An arginine sits on a strand of this target, a DUF2004 domain-containing protein from Microbacterium, just where all three binding loops (CDRs) of the starting nanobody meet. Around it, strands and their adjoining loops present a tyrosine, several serines and acidic side chains, and a small hydrophobic patch. Nothing here is measured: structures and binding effects alike are computational predictions.

Target sequence: MGIEHDFFGVIESDASGSLYWSETVDAGDQTVDVSLSAPADTAVSDEALEVAQAMIATLEGLDMRAREALVAELGTPASDVTAFLLDIDEQFGPELASFITRESGDRDIDVLRSLELLRVVFHPHQVGEGDAFVSLEFALAPDESELALLVHLSIRGETVSTEYLD

Starting nanobody: QVQLQESGGGLVQPGGSLRLSCSASGSTRNILISGWYRQALGKQRELVANIFRYGDISYIDSVKGRFTISRDNAKNMVYLQMNSLKPEDTAVYFCNARLWPSGPGSDDNLYWGQGTQVTVSS

Folding the sequences together gives this model.
């Protein structure tokens, strides 16, 4: 059972009425797990699904926007991004240099730009300003580390928040 | 590959409460959906509640207002608080996880605990 959509196919629903859909998507030379979910008794409009479709179609652009949000957090002491960077430095030690691209002269920027995009989750029921419409999960060397950063963007692509997943 | 283990089941009188716990280990980073299912004797397993990776929650109608699913990510624990229990809630309760990369109907990435018995009788 579910919602039929030209792009998503069938967005399935379970016995609670929750909606979900998932697929693996190529974004440049990255392979990204993409899902869409909404809890029961929430409204999911055609407009929200069309925005999600557009973001998936231009996933490289969304990725770039999210990475810029992470870099912007470097100016914020005690942010989740700075906590992530401290733990990455401690975890990798001298080997960190082998997992990053040294391009900017700033190791923190180089780490953030070297993150891999693992997952993108759409929340099509969350369409307000300040609501997370989409969440992007980033990790450095995910075979070596389970530490991750999460970027939440609104339906308009504006940064809602960032979160360190330890 | 995740391993799930439930605890907290037992015998309780109608109107009573129990809290079920589910401990997850292994590739817990890859969990997209955690949930509770139940199976009464002679019946098929049915969904009770889901919690999605980023916090969205759903319940089946028969438990809304009585049951609360929650999660502690630091401990890799999922809980089901069951209040106002009724005899028809008697079942084996299973913790469940669905991992990426999986379509919603795929069983390839579904993992189950062994179950914990909840019995509601006077």
């Amino acid at each position: 059972m579910g919602i039929e959509h030209d792009f998503f196919g069938v967005i399935e629903s379970d016995a609670s009425g929750s909606l979900y859909w998932s697929e693996t998507v190529d974004a440049g030379d990255q392979t990204v797990d993409v899902s869409l979910s909404a809890p029961a008794d929430t409204a999911v409009s055609d407009e929200a699904l069309e925005v999600a479709q557009a973001m998936i179609a231009t996933l490289e652009g969304l990725d770039m926007r999210a990475r810029e949000a992470l870099v912007a957090e470097l100016g914020t002491p005690a942010s989740d991004v700075t906590a992530f960077l401290l733990d990455i430095d401690e975890q990798f030690g001298p080997e960190l240099a082998s997992f990053i691209t040294r391009e900017s002269g700033d190791r923190d920027i180089d780490v953030l730009r070297s993150l891999e995009l693992l997952r993108v989750v759409f929340h099509p029921h969350q369409v307000g300003e300040g609501d997370a419409f989409v969440s992007l999960e980033f990790a450095l060397a995910p075979d070596e580390s389970e530490l991750a950063l999460l970027v939440h963007l609104s339906i308009r692509g504006e940064t809602v928040s960032t979160e360190y997943l330890d | 590959q995740v391993q799930l283990q439930e605890s907290g089941g037992g015998l309780v009188q109608p109107g009573g409460s129990l809290r079920l716990s589910c401990s997850a280990s292994g590739s817990t980073r890859n969990i997209l959906i955690s949930g509770w299912y139940r199976q009464a004797l002679g019946k098929q397993r049915e969904l009770v509640a889901n919690i999605f990776r980023y916090g969205d929650i759903s319940y089946i109608d028969s438990v809304k207002g009585r049951f609360t699913i929650s999660r502690d990510n630091a401990k890799n624990m999922v809980y089901l608080q069951m209040n106002s229990l009724k005899p028809e809630d008697t079942a084996v309760y299973f913790c469940n996880a669905r991992l990426w990369p999986s379509g919603p109907g795929s069983d390839d990435n579904l993992y189950w605990g062994q179950g914990t018995q909840v019995t509601v009788s006077s």

That arginine is the target's Arg119. Every mutation below is made in the binder, on the running best, which is at first the starting nanobody. Numbering is sequential along each chain and follows no antibody scheme.

## Mutant 1: Ser58

The serine 58 to glutamate mutant is predicted to bind far less strongly. In CDR2, Ser58 hydrogen-bonds to the target's Ser18 and to the backbone of its Ala40. The mutant has no reliable pose from which to read new contacts, but a longer, charged side chain plausibly fits poorly so close to the target. Serine stays.

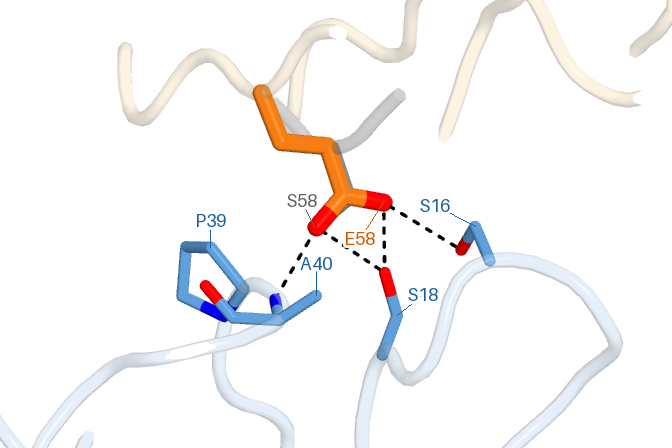
Serine 58 to glutamate, with the old side chain gray, the new one orange, and target Ser16, Ser18, Pro39 and Ala40 blue. Here and below, any dashes link polar atoms that lie close in one sampled model; the text follows the consensus of the predictions, so the two can differ.

## Mutant 2: Trp100

Versus the running best, the tryptophan 100 to isoleucine mutant is predicted to be much the weaker binder. This CDR3 tryptophan lies against target Asp33, Arg119 and Val121. With isoleucine, the binder's placement becomes uncertain, perhaps because a short, branched side chain cannot cover the strands as a flat ring does.

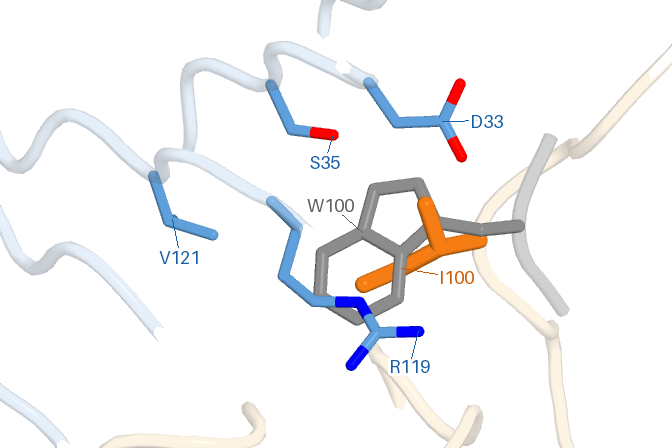
Tryptophan 100 to isoleucine, beside target Asp33, Ser35, Arg119 and Val121.

## Mutant 3: Asp56 and Pro104

With aspartate 56 to alanine and proline 104 to tyrosine introduced, predicted affinity falls. Alanine still rests on target Pro39 but cannot make the aspartate's hydrogen bond to target His125. Neither side chain at position 104 makes a lasting contact. The lost bond is the likelier cause, although the mutations are not tested separately.

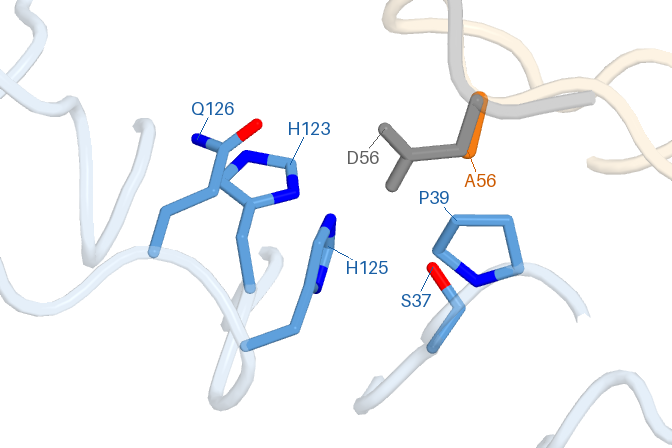
Aspartate 56 to alanine, near target Pro39, His123 and His125.

## Mutant 4: Arg29 and Ile33

The binder with arginine 29 to phenylalanine and isoleucine 33 to proline is a far weaker predicted hit than the running best. In CDR1, Arg29 hydrogen-bonds to the target backbone at Ser145, Glu146 and Leu147, while Ile33 leans on target Tyr20. No dependable pose emerges for the mutant. Phenylalanine's side chain cannot donate those bonds, and proline restricts the backbone, so either could be responsible.

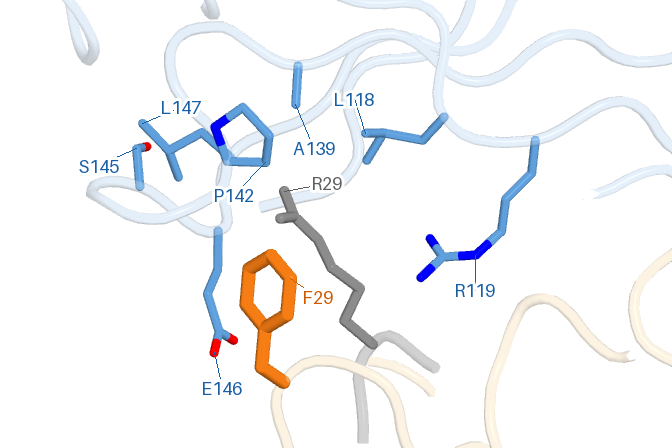
Arginine 29 to phenylalanine, overlaid on the earlier pose, with target Arg119, Ser145, Glu146 and Leu147.

## Mutant 5: Gly103

The glycine 103 to leucine mutant's predicted engagement with the target remains steady. Glycine makes no persistent contact, and leucine only grazes target Glu23, a charged partner with little to offer a hydrocarbon. The binder's Gly105 gains a backbone hydrogen bond to target Glu12 without evident benefit, and the mutation is not kept.

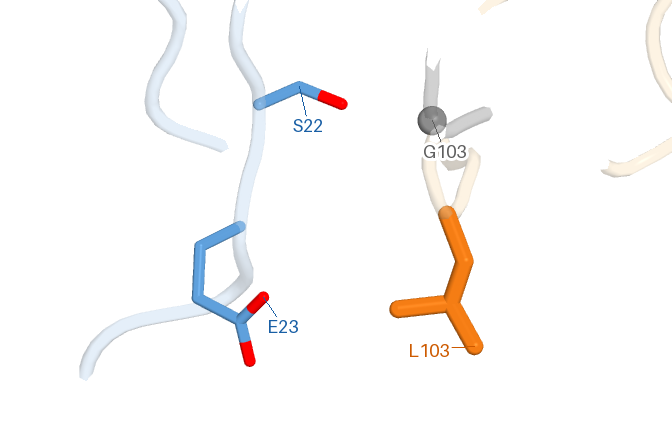
Glycine 103 to leucine, beside target Ser22 and Glu23.

## Mutant 6: Phe52

The phenylalanine 52 to tyrosine mutant is expected to bind less strongly. Phe52, in CDR2, sits against target Ser18 and Ser37. Tyrosine adds only a hydroxyl, yet the complex can no longer be placed with confidence. That group may lack room, or may shed water without finding a well-aligned partner.

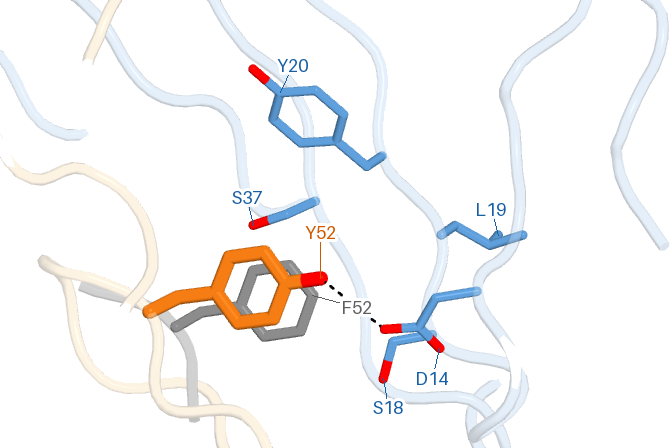
Phenylalanine 52 to tyrosine, among target Asp14, Ser18, Tyr20 and Ser37.

## Mutant 7: Ser102

Versus the running best, the serine 102 to glycine mutant is predicted to be about an equally good binder. Serine has no stable contact to lose here. Glycine brushes target Tyr20 and Ser22, and the backbone of binder Gly105 again bonds to target Glu12. The starting design remains the running best.

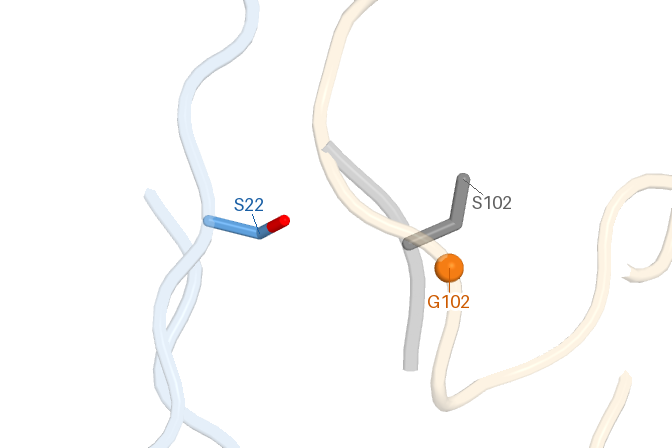
Serine 102 to glycine, next to target Ser22.

## Mutant 8: Ser58 and Arg98

With serine 58 to proline and arginine 98 to tyrosine introduced, computed affinity falls sharply. Proline removes the hydroxyl that bonds to target Ser18 and Ala40, and may distort the binder's backbone. Arg98, in CDR3, only skims target Tyr20. The mutant's pose is too uncertain to interpret; the earlier glutamate result casts suspicion on position 58 without clearing Tyr98.

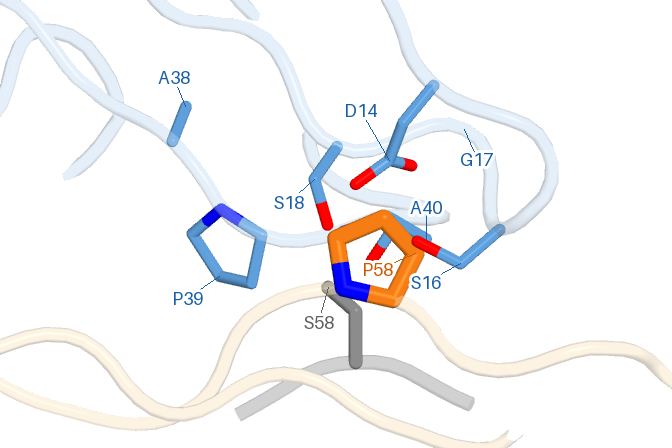
Serine 58 to proline, overlaid on the earlier pose, with target Ser18, Pro39 and Ala40.

## Mutant 9: Pro101

The binder with proline 101 to glycine is a comparable predicted hit to the running best. Proline lightly touches target Thr24 and Asp33, and glycine does the same while also brushing target Ser22. The rigid ring seems to matter little at this stage, and the running best is unchanged.

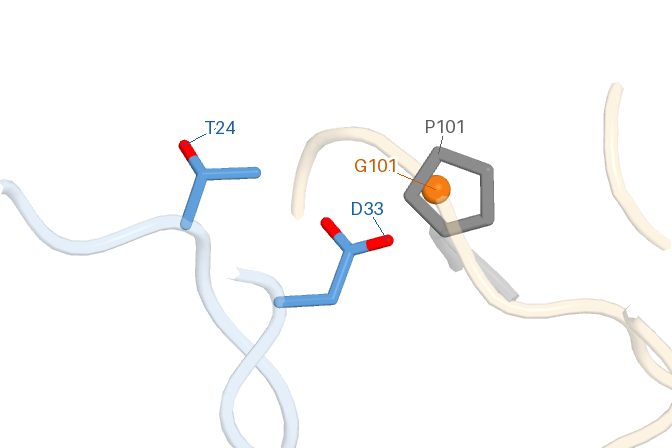
Proline 101 to glycine, near target Thr24 and Asp33.

## Mutant 10: Gly103 and Pro104

With glycine 103 to arginine and proline 104 to serine, predicted engagement with the target intensifies. Neither original residue holds a steady contact. Now Arg103 forms a salt bridge with target Glu23, and Ser104 hydrogen-bonds to the backbone of target Val10. A positive charge plausibly suits Glu23 better than leucine does, but the credit belongs to the pair. Both mutations are carried forward.

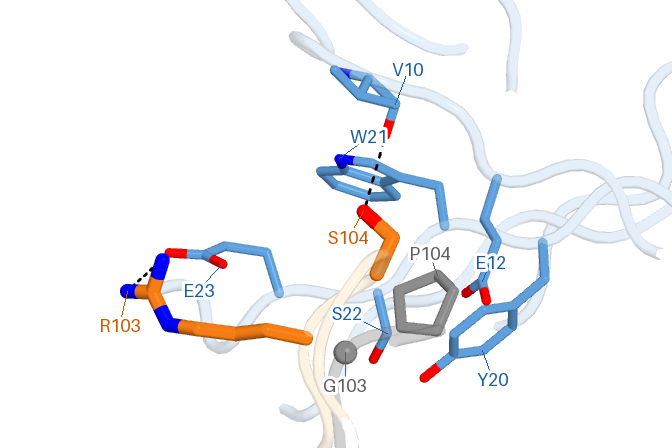
Glycine 103 to arginine and proline 104 to serine, with target Val10, Glu12, Ser22 and Glu23.

## Mutant 11: Leu32 and Asn50

The mutant combining leucine 32 to isoleucine with asparagine 50 to glutamine is predicted to bind far less strongly. Isoleucine, like leucine, rests on target Tyr20. In CDR2, the longer glutamine trades asparagine's hydrogen bond to target Asp14 for one to target Ser18. The binder's Arg29 and Ser58 also lose their bonds to the target backbone at Pro142 and Ala40, respectively. Glutamine may nudge the binder out of register, though its effect is not isolated.

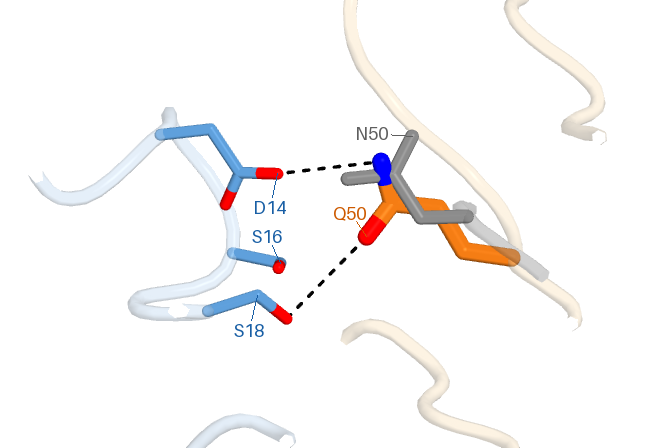
Asparagine 50 to glutamine, beside target Asp14, Ser16 and Ser18.

## Mutant 12: Leu32

Versus the running best, the leucine 32 to aspartate mutant is predicted to be the stronger binder. Aspartate preserves this CDR1 position's packing against target Tyr20 and adds hydrogen bonds to that tyrosine and to target Ser35. Binder Ser102 also gains a bond to target Ser22. The likely lesson is that a surface bearing hydroxyls rewards an acceptor, even where a hydrophobic residue already fits. Asp32 is kept.

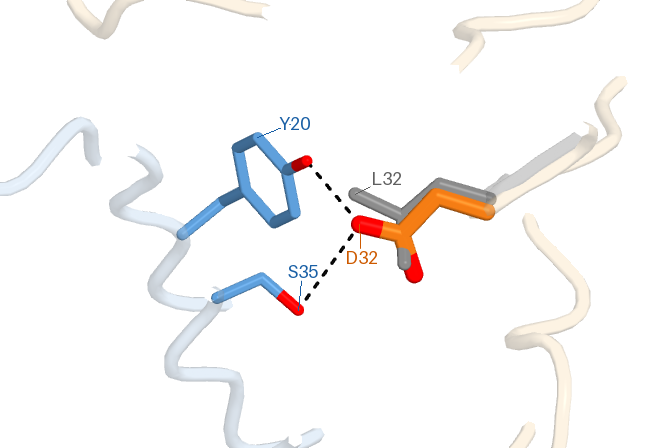
Leucine 32 to aspartate, with target Tyr20 and Ser35.

## Mutant 13: Ser58

With serine 58 to glutamate introduced into the updated running best, predicted affinity drops steeply. This time the contacts can be read. Glutamate keeps serine's bond to the backbone of target Ala40, bonds to target Ser16 and Ser18, and lies against target Pro39. However, it brings its negative charge near target Asp14, while binder Asp61 approaches target Asp41. The binder's framework Leu47 also loses its packing on target Asp14, Ala15 and Ser16. Repulsion and lost packing appear to outweigh the added hydrogen bonds.

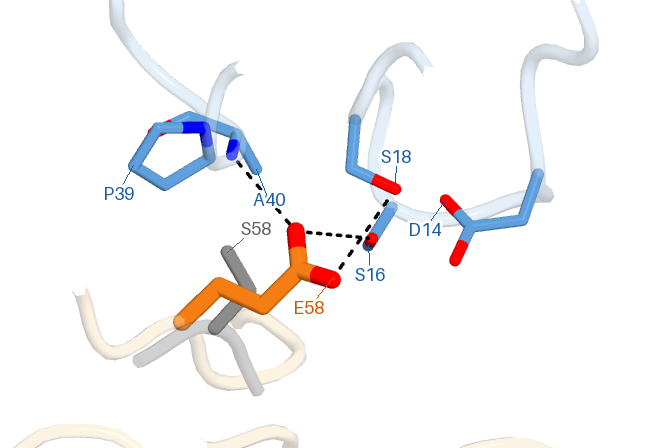
Serine 58 to glutamate, among target Asp14, Ser16, Ser18, Pro39 and Ala40.

## Mutant 14: Ser102

The binder with serine 102 to leucine is a weaker predicted hit than the running best. Serine by now hydrogen-bonds to target Tyr20 and Ser22, whereas leucine merely grazes target Ser22, Thr24 and Asp33. Binder Asp32 loses its packing on target Tyr20 and its bond to target Ser35, and binder Trp100 leaves target Val121. Since glycine is tolerated in the earlier background, disruptive bulk may matter more than the missing hydroxyl.

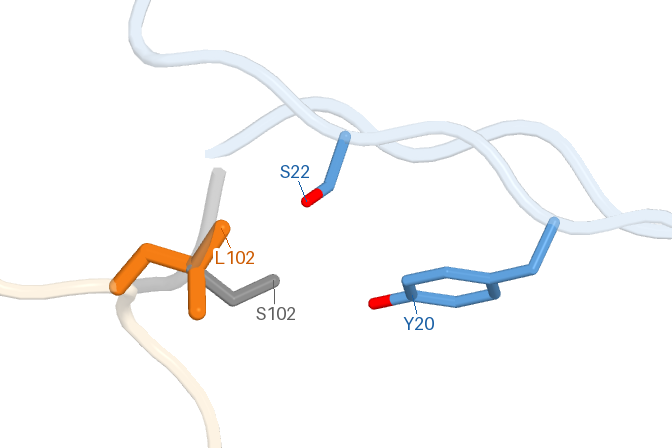
Serine 102 to leucine, next to target Tyr20 and Ser22.

## Mutant 15: Trp100

The tryptophan 100 to phenylalanine mutant's modelled engagement with the target intensifies. The smaller ring still covers target Asp33, Arg119 and Val121 and now meets target Ser35, while binder Pro101 settles onto target Ser22, Glu23 and Thr24. Some hydrogen bonds go, including those from binder Ser102 to target Tyr20 and from the binder's Arg29 backbone to target Arg119. Read alongside the isoleucine result, this suggests that a flat ring is needed and a compact one lets the loop sit closer. Phe100 is carried forward.

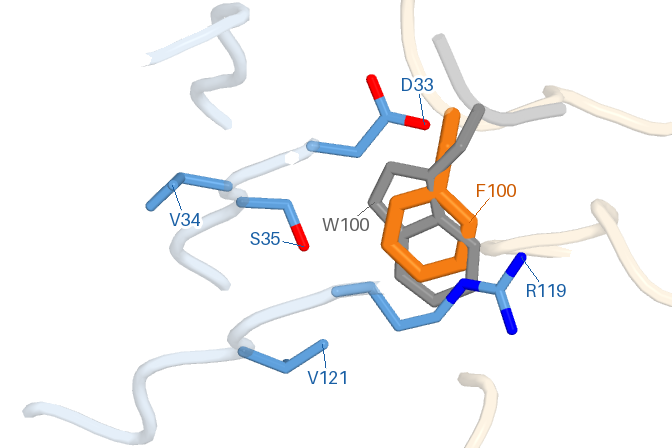
Tryptophan 100 to phenylalanine, against target Asp33, Ser35, Arg119 and Val121.

## Mutant 16: Arg29 and Phe100

The mutant with arginine 29 to lysine and phenylalanine 100 to tyrosine is expected to bind less strongly. Lysine keeps the bond to the target backbone at Pro142 but loses those at Ser145 and Leu147, probably because it lacks arginine's broad array of donors. Tyrosine stays on target Asp33 and Arg119 but gives up target Ser35 and Val121. Either loss could explain the result.

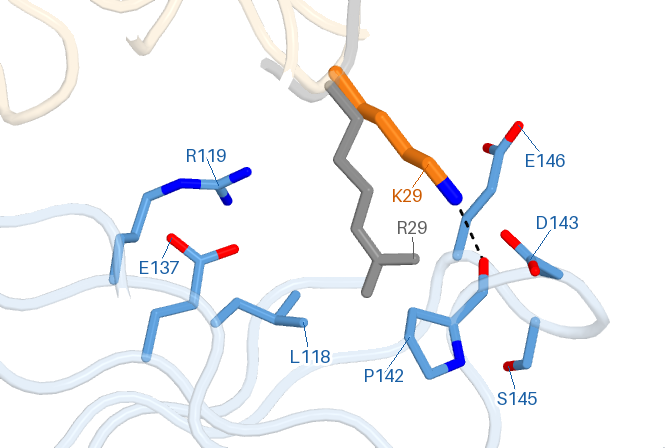
Arginine 29 to lysine, near target Arg119, Pro142, Ser145 and Glu146.

## Mutant 17: Ser102

Versus the running best, the serine 102 to glycine mutant is computed to bind about equally well. In this background serine only skims target Thr24 and Asp33. Glycine makes a backbone hydrogen bond to Asp33, but binder Arg103 moves near the like-charged target Arg119. These effects may cancel, and serine stays.

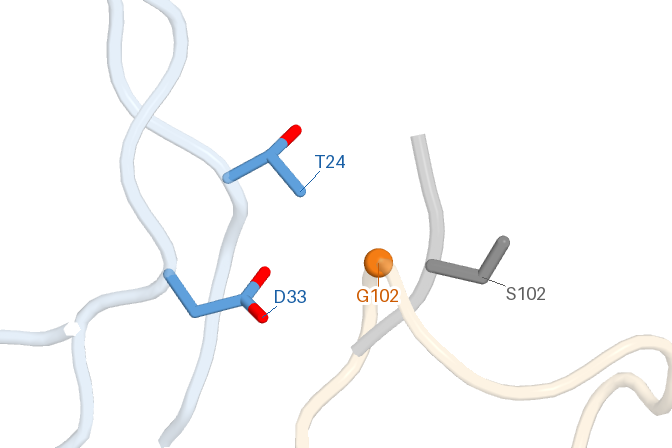
Serine 102 to glycine, beside target Thr24 and Asp33.

## Mutant 18: Ile33 and Asp56

With isoleucine 33 to phenylalanine and aspartate 56 to glutamate introduced, predicted affinity falls a long way. Glutamate retains aspartate's contacts with target Pro39 and His125. Phenylalanine, however, lies on target Ser16 instead of Tyr20, and binder Asp32 also loses its hold on that tyrosine. Disengagement from Tyr20 is a plausible cause, though either larger side chain could drive the shift.

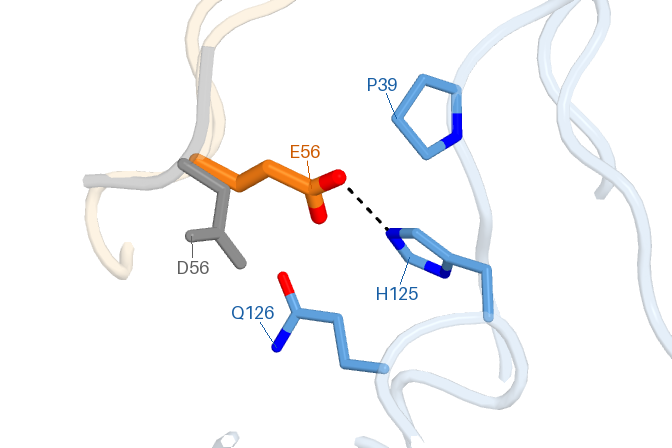
Aspartate 56 to glutamate, with the old binder overlaid on the new pose, near target Pro39, His125 and Gln126.

## What the target wants

The best design overall is mutant 15, predicted to bind far better than the start. It carries leucine 32 to aspartate, tryptophan 100 to phenylalanine, glycine 103 to arginine and proline 104 to serine.

Final nanobody: QVQLQESGGGLVQPGGSLRLSCSASGSTRNIDISGWYRQALGKQRELVANIFRYGDISYIDSVKGRFTISRDNAKNMVYLQMNSLKPEDTAVYFCNARLFPSRSGSDDNLYWGQGTQVTVSS

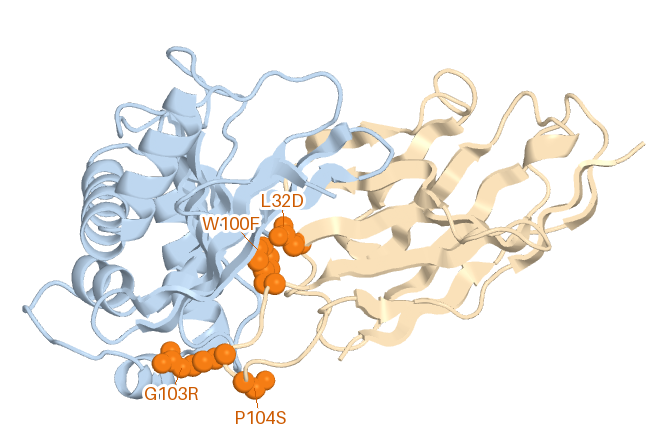
The final complex, with the target pale blue, the binder pale orange, and side chains that differ from the start as orange spheres.

Over the target's strands, the predictions favor a compact aromatic ring at binder position 100, covering target Arg119 and Val121, and a short hydrogen-bond acceptor at 32, facing target Tyr20 and Ser35. They are also consistent with keeping binder Ile33 on Tyr20 and binder Arg29 on the target's loop backbone, although both are changed only in paired mutants.

In CDR2, the predictions favor the original residues: Phe52, a small, neutral Ser58 and, on paired evidence, the short polar Asn50 and Asp56. Binder Arg53 forms a salt bridge with target Glu137, and binder Tyr54 covers the patch around target Val121 and Leu150. The framework adds packing through Leu47 and Ile60, and a salt bridge from Lys64 to target Asp41. Positions 53 and 54 and these framework residues are never mutated, so their importance is inferred from contacts alone.

The tip of CDR3 is more permissive. The predictions favor a small residue at 102, and Arg103 together with Ser104, although that pair's new contacts are not among the steady ones in the final complex. They disfavor glutamate at 58 near target Asp14, a ring hydroxyl at 52, isoleucine in place of the ring at 100, and bulk at 102.